The target was a colicin D immunity protein domain-containing protein from Actinomycetes, possibly represented here by a single domain. Its site combined aromatic and charged helical surfaces with an adjoining loop, and the binder was a nanobody.

Target sequence: MPENTGVGRQIAALRSFVAGSITGAELESVWFAGRRLAMAQGERVRQPFERMLDDVFFILEDEYCGDPALRGPEDLSDGAMQVRLESELDRLAALDGPP

Starting nanobody: QVQLQESGGGLVQPGGSLRLSCAASGTDLSLRSTGWYRQAPGKERELVASITRHDFIEYAESVEGRFTISRDNVKNTLYLQMNSLKPEDTAMYYCRDRRSDSWGQGTQVTVSS

Here is the predicted structure of the unmutated complex.
Amino acid sequence: MPENTGVGRQIAALRSFVAGSITGAELESVWFAGRRLAMAQGERVRQPFERMLDDVFFILEDEYCGDPALRGPEDLSDGAMQVRLESELDRLAALDGPP
Amino acid sequence: QVQLQESGGGLVQPGGSLRLSCAASGTDLSLRSTGWYRQAPGKERELVASITRHDFIEYAESVEGRFTISRDNVKNTLYLQMNSLKPEDTAMYYCRDRRSDSWGQGTQVTVSS
Repeated sequence: MPENTGVGRQIAALRSFVAGSITGAELESVWFAGRRLAMAQGERVRQPFERMLDDVFFILEDEYCGDPALRGPEDLSDGAMQVRLESELDRLAALDGPP
Repeated sequence: QVQLQESGGGLVQPGGSLRLSCAASGTDLSLRSTGWYRQAPGKERELVASITRHDFIEYAESVEGRFTISRDNVKNTLYLQMNSLKPEDTAMYYCRDRRSDSWGQGTQVTVSS
């Protein structure tokens, strides 16, 4: 993944969060900035890759809150989120070739 | 227990305007992805406009440029400003909270001369 693309930044943010090197709030900030960049630059990816990114979008919008002070009891914990996103990254690794 | 209540529908002539409101309780709309859907007789329910908790806004192609979704966090209310209304906009309009899959009861919009 080219690191200067919006999609590249999204993937790097996921990897950093799963590795524990950024917080949930930092993940949200960087990931959504990457999504806006990808949209603004008309970036295109293969359908299975696009579906994975859309799944992550809805997890971040609907199941997780990166700010613990705003997090509700139904939101994923940081640990559960790391496991969930590692599973999504495994889907990416199973794809043959670039996005 | 998310509860949603739509209002603001009515009968209006083509070219007219309406503003729909969706009052929410049991949740804070600033933390939710919510939207407006509509269903015309004999048709499937379709997305009209949505706004995510991170402010991604989407419009159905048929309403883009004419409708505006917005959220008032003080009143905990979602709005749909509907301008340049056409007969094909006639439908029951619903608001929805995506996470709970909660729907309001709907408000009827009828565009007819």

All structures and effects on binding described here were computed, not measured in a laboratory. Numbering runs sequentially along each chain rather than by an antibody scheme. Mutations were always in the binder, and each candidate was built on the running best, initially the starting nanobody.

The first candidate carried R53→L, D55→N and R99→F. In CDR2, R53 had contacted target E61, Y64 and C65, while D55 grazed target R36; in CDR3, R99 had engaged target D62, E74 and D75. Put simply, the mutations were predicted to make the binder stick far less tightly. No reliable pose emerged, perhaps because hydrophobic side chains replaced two arginines facing an acidic surface.

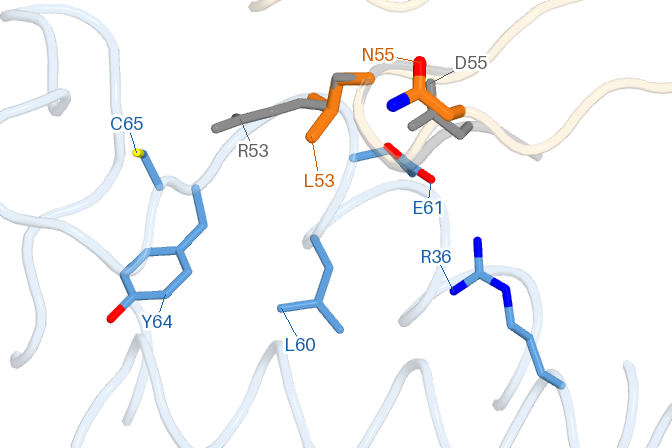
R53→L and D55→N, overlaid on the earlier pose near target R36, E61 and Y64, with old side chains gray, new ones orange and target residues blue. In every panel, a dashed line is a polar contact in that particular model; the discussion ignores those that don't recur across predictions.

The next changes were R53→H, R98→T and R99→K. Besides the same two arginines, they removed R98, which had rested against target F58 and formed a salt bridge with target D62. The predicted outcome for binding was a steep decline. The binder could not be placed with confidence, and lost positive charge was again a plausible cause.

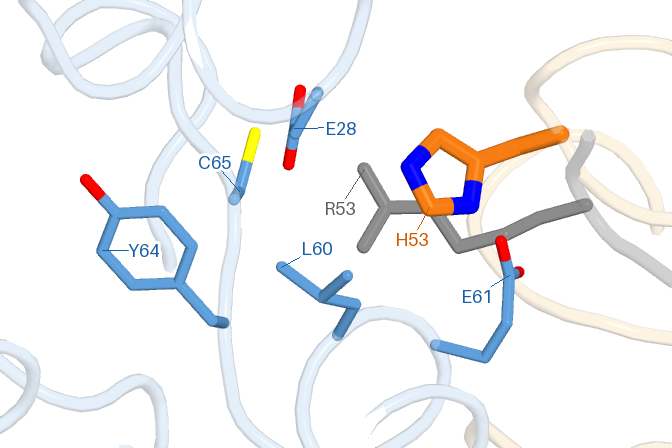
R53→H beside target E28, E61, Y64 and C65.

Another candidate combined S33→R in CDR1 with D55→E and R98→Q. S33 had only brushed target E61 and D62, as D55 had target R36, whereas R98 had held target F58 and D62. Judged against the running best, its modelled hold was firmer, and all three mutations were carried forward. R33 took over the salt bridge to target D62, to which Q98 hydrogen-bonded. Binder R32 newly engaged target D62, Y64 and D75, although T52 and R53 gave up some contacts. Bringing CDR1 onto the acidic patch probably outweighed those losses.

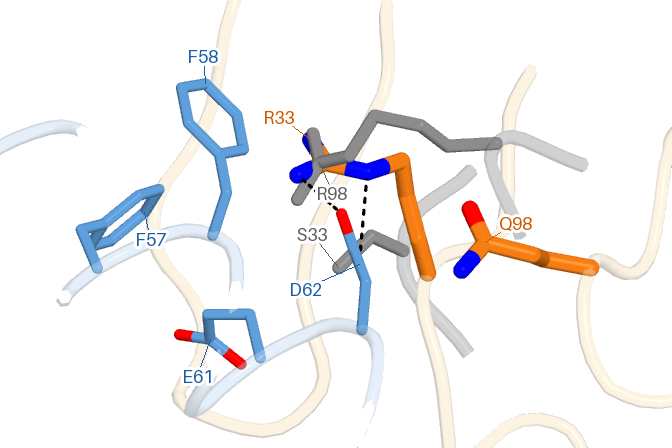
S33→R and R98→Q beside target F58, E61 and D62.

R33→S, R53→S and R99→K followed. R33 had paired with target D62; R53 now bridged to target E28 and touched E61 and C65; R99 merely skirted the target loop. When these mutations were modelled, the complex was strongly destabilized. S53 hydrogen-bonded to target E61, but S33 found no steady partner, K99 remained peripheral, and binder H54 lost its backbone bond to target E61. Removing the salt bridges seemed the likeliest cost.

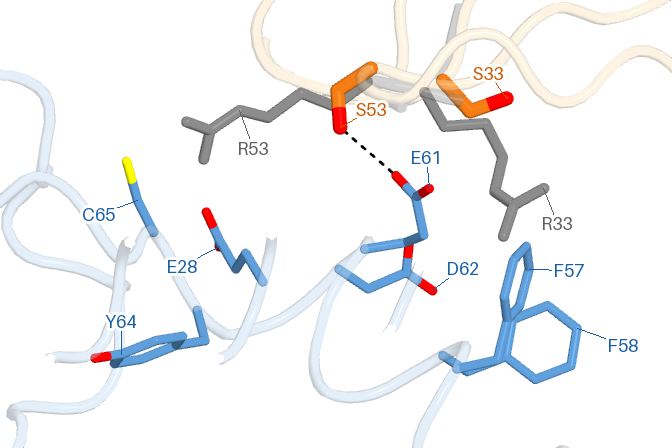
R53→S and R33→S beside target E28, E61 and D62.

The next candidate changed the same arginines, partners of target D62 and E28, through R33→L and R53→P, and added L31→V at a CDR1 residue that had grazed target L70. The binder was predicted to stick about as before, and the running best was retained. The pose shifted: V31 lay against target C65 and L70, P53 met target E61, and L33 made little contact. Binder R32 lost its contacts, while H54 reached target E28 and R99 bonded to the target backbone. These gains may have offset the missing salt bridges.

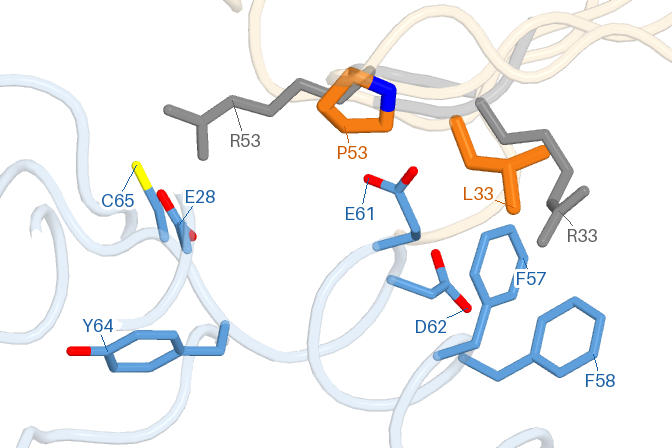
R53→P and R33→L beside target E28, E61, D62 and C65.

Within CDR2, T52→S, R53→E and F56→K came together. T52 had hydrogen-bonded to target E61, R53 had paired with target E28, and F56 had nestled among target F32, R35, R36, M39 and F57. The computed outcome was a severe decline, with no dependable pose. Repulsion may have contributed, since glutamate would face acidic residues and lysine a hydrophobic patch bordered by arginines.

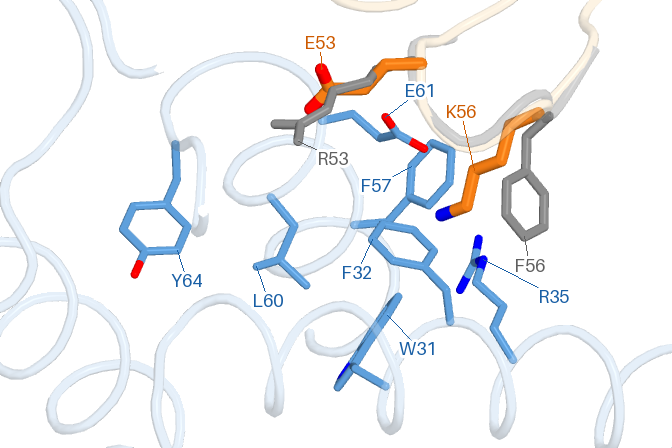
F56→K and R53→E, overlaid on the earlier pose near target F32, R35, F57 and E61.

F56→L and Q98→N shrank both the residue in that hydrophobic patch and the amide bonded to target D62. Against the running best, this variant's predicted hold was much looser. Its placement was uncertain, but leucine may have filled the patch poorly, or asparagine may have fallen short of its partner.

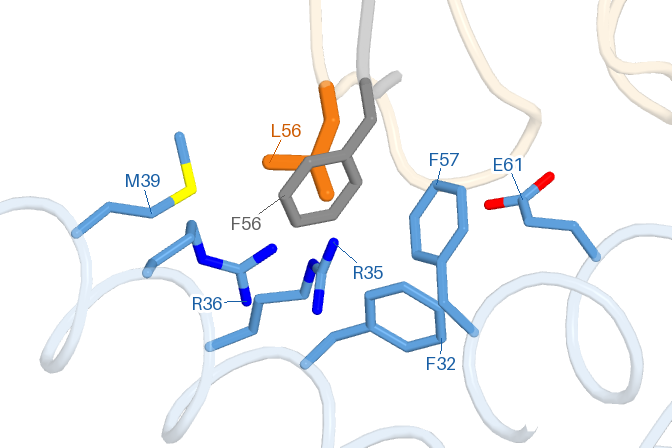
F56→L among target F32, R35, R36, M39 and F57.

F56→L was then paired with L31→F, removing the ring beside target F32 and F57 and enlarging a residue at the edge of target L70. When the pair was modelled, the complex was greatly destabilized and lacked a convincing pose. Suspicion fell on the mutation shared with the previous candidate, although it had not been tested alone.

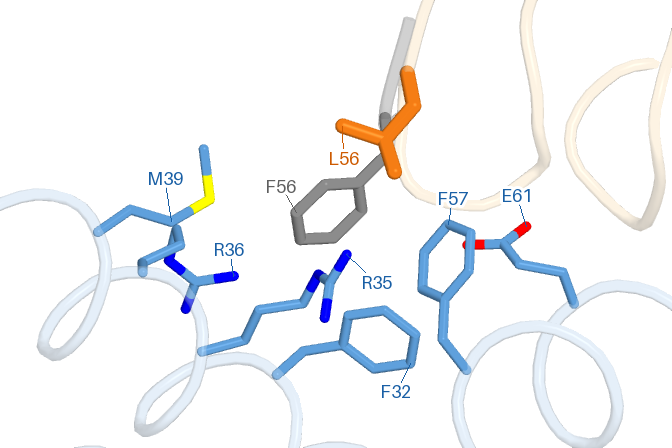
F56→L with target F32, M39, F57 and E61 nearby.

E55→G and Q98→R altered a glancing contact with target R36 and a hydrogen bond to target D62. In short, the binder was expected to stick less tightly. G55 had no steady contact, R98 scarcely reached target D62, and binder R32 lost its bond to the backbone of target Y64. With binder R33 already at that aspartate, another arginine may have crowded the site.

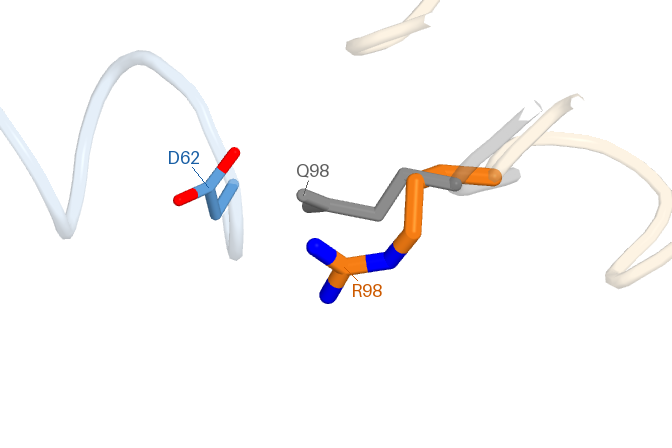
Q98→R beside target D62.

The changes R32→H, R33→S and Q98→R all involved residues touching target D62, with R32 also holding target Y64 and D75. The predicted result was a large decline in binding. R98 formed a salt bridge with target D62, but H32 had no stable partner and S33 hardly touched the target. The CDR3 bridge apparently could not replace the CDR1 contacts.

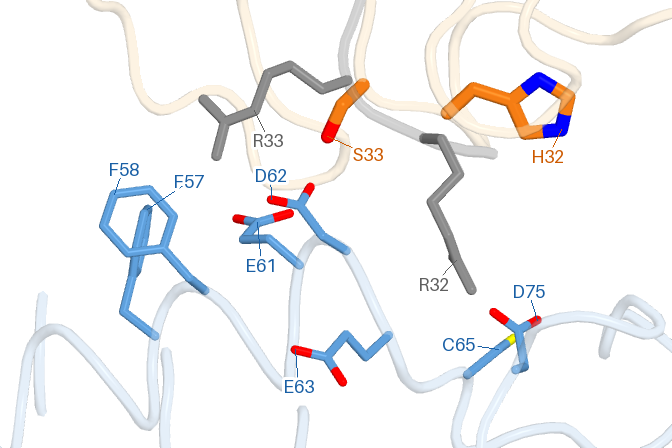
R32→H and R33→S near target E61, D62 and D75.

R32→K was next combined with E55→G. R32 had lain against target D62 and bonded to Y64 and D75, while E55 had skimmed target R36. Judged against the running best, the modelled hold was firmer, and both mutations were kept. K32 preserved the hydrogen bond to the backbone of target Y64 and the salt bridge with target D75, G55 stayed marginal, and binder R99 gained a bond to the backbone of target L70. Lysine may have fitted better, or glycine may have eased the CDR2 turn while removing a negative charge; the contacts did not settle which.

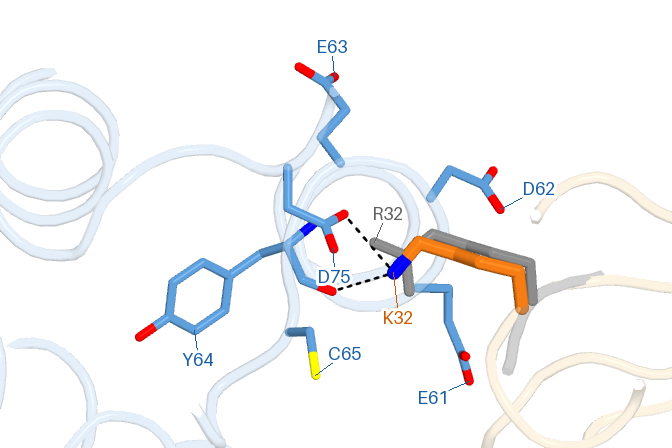
R32→K beside target D62, Y64 and D75.

T52→I, F56→W and R99→M replaced the residues that contacted target E61, the aromatic patch and the L70 backbone, respectively. When they were modelled, the complex was sharply destabilized, leaving no trustworthy pose. Isoleucine and methionine could not donate the former side-chain hydrogen bonds, and tryptophan may have been too bulky.

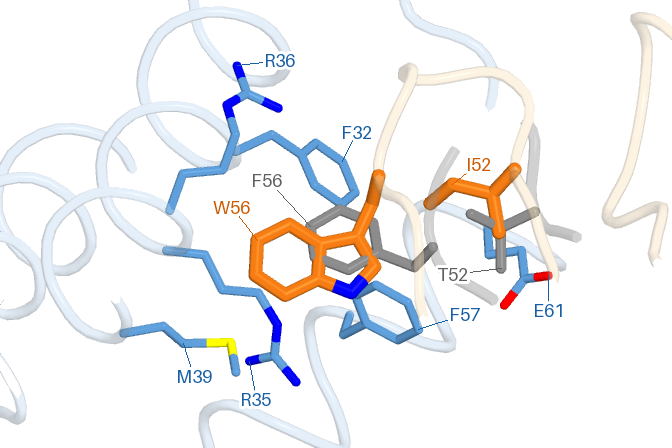
F56→W and T52→I near target F32, R36, F57 and E61.

R33→N and F56→L changed the salt-bridge partner of target D62 and the ring lying against target F32, R35, R36 and F57. Put simply, the binder was predicted to stick much less tightly. No clear pose was found, consistent with weakening a charged and a hydrophobic anchor at once.

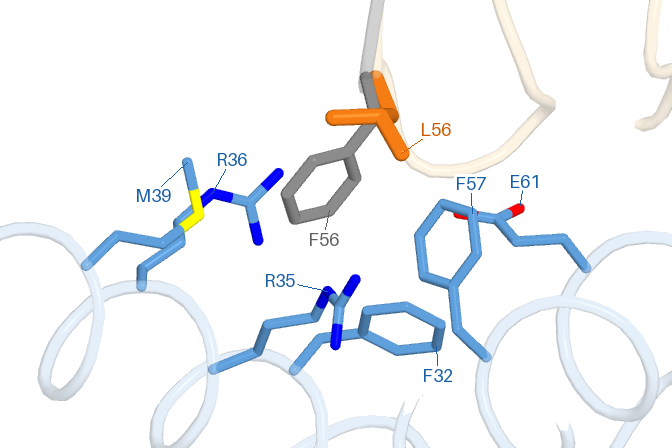
F56→L, overlaid on the earlier pose among target F32, R35, R36 and F57.

A stretch of CDR2 was rewritten by H54→P, G55→P and F56→E. H54 had rested on target F32 and hydrogen-bonded to target R36 and E61, G55 had brushed target R36, and F56 had occupied the aromatic patch. The computed outcome was a steep decline, without a reliable pose. Consecutive prolines, lacking backbone hydrogen-bond donors, probably distorted the turn, and glutamate would suit the patch poorly.

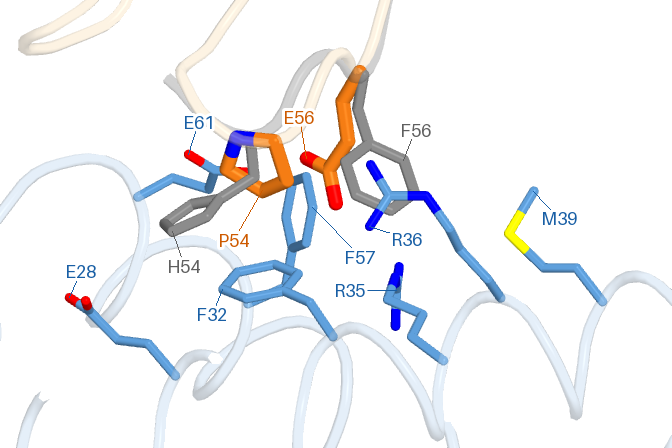
H54→P and F56→E, overlaid on the earlier pose near target F32, R36, F57 and E61.

L31→V, T52→Q and F56→Y affected residues lying against target L70, E61 and the aromatic patch, respectively. Relative to the running best, the predicted hold was far looser, and the binder's position was unresolved. Valine had appeared earlier in a tolerated combination, so the longer glutamine or the tyrosine hydroxyl seemed more likely to be responsible.

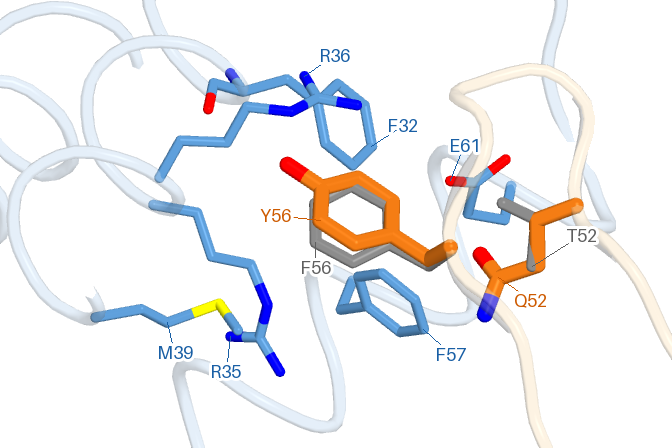
F56→Y and T52→Q, overlaid on the earlier pose near target F32, F57 and E61.

K32→Q and G55→N replaced the lysine bonded to target Y64 and D75 and the glycine near target R36. In the model, the complex was strongly destabilized. Q32 made no lasting contact and N55 remained marginal. Binder R53 took up target Y64 and D75 but abandoned E28, and binder R99 released target L70. Losing the lysine's charge may have driven this rearrangement, though a cost from replacing glycine could not be excluded.

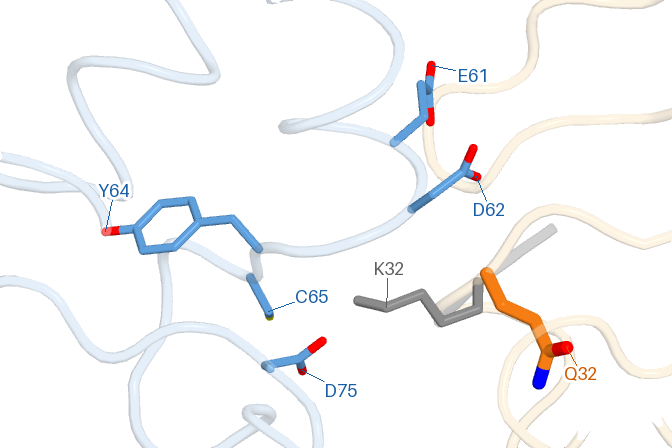
K32→Q near target D62, Y64 and D75.

K32→R, R33→S and Q98→R changed that same lysine and both residues bonded to target D62. Together they were predicted to make the binder stick far less tightly. R98 regained target F58 and D62, but R32 had no steady contact and S33 only a faint one. The interface resembled the starting one, suggesting that a basic residue at position 32 helped only with suitable neighbours at 33 and 98.

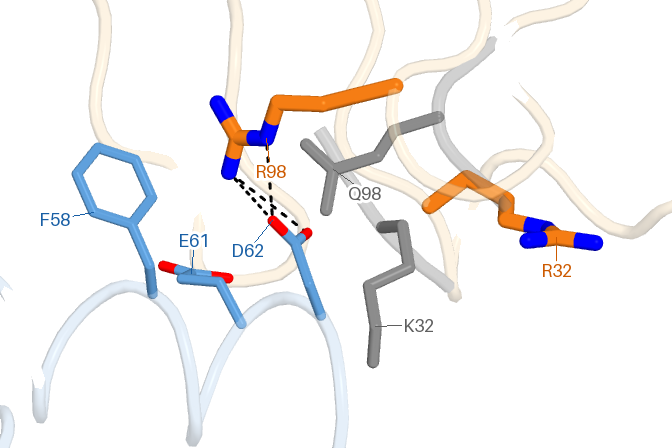
Q98→R and K32→R near target F58, E61 and D62, with the old binder overlaid on the new pose.

The best design overall was the candidate that introduced R32→K and E55→G. It differed from the start by R32→K, S33→R, D55→G and R98→Q, and was predicted to bind far better, with a confidently modelled interface.

Final nanobody: QVQLQESGGGLVQPGGSLRLSCAASGTDLSLKRTGWYRQAPGKERELVASITRHGFIEYAESVEGRFTISRDNVKNTLYLQMNSLKPEDTAMYYCRDQRSDSWGQGTQVTVSS

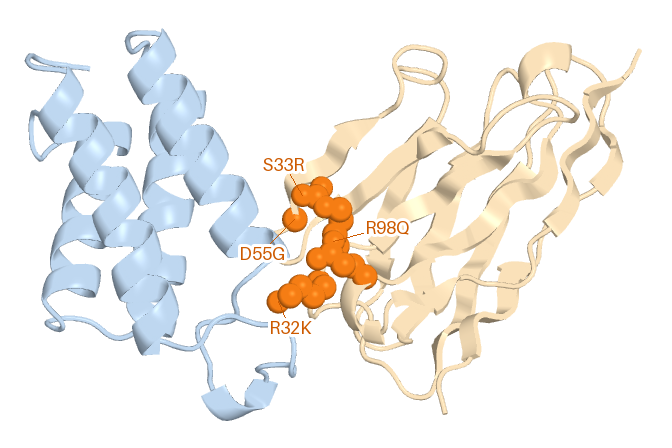
The whole final complex, with the target pale blue, the binder pale orange and side chains that differ from the start as orange spheres.

Taken together, the predictions favored a binder that met the target's acidic residues with well-placed positive charges: lysine at binder position 32 for target D75 and the Y64 backbone, arginine at 33 for target D62, and arginine at 53 for target E28. Those arginines were replaced without predicted loss only in a shifted pose. Beside R33, the preferred residue at 98 was a neutral glutamine that shared target D62. In CDR2, the favored design kept T52 and H54 hydrogen-bonded to target E61, glycine at 55, and phenylalanine at 56 against target F32, R35, R36 and F57, while binder L31 and R99 met target L70.

The predictions argued against returning to serine at 33 or arginine at 98, removing the charge at 32, and replacing F56, whether by a smaller, larger, more polar or charged residue. Every candidate lacking that phenylalanine lost a dependable pose. Because mutations always came in groups, however, these preferences described combinations more securely than single residues.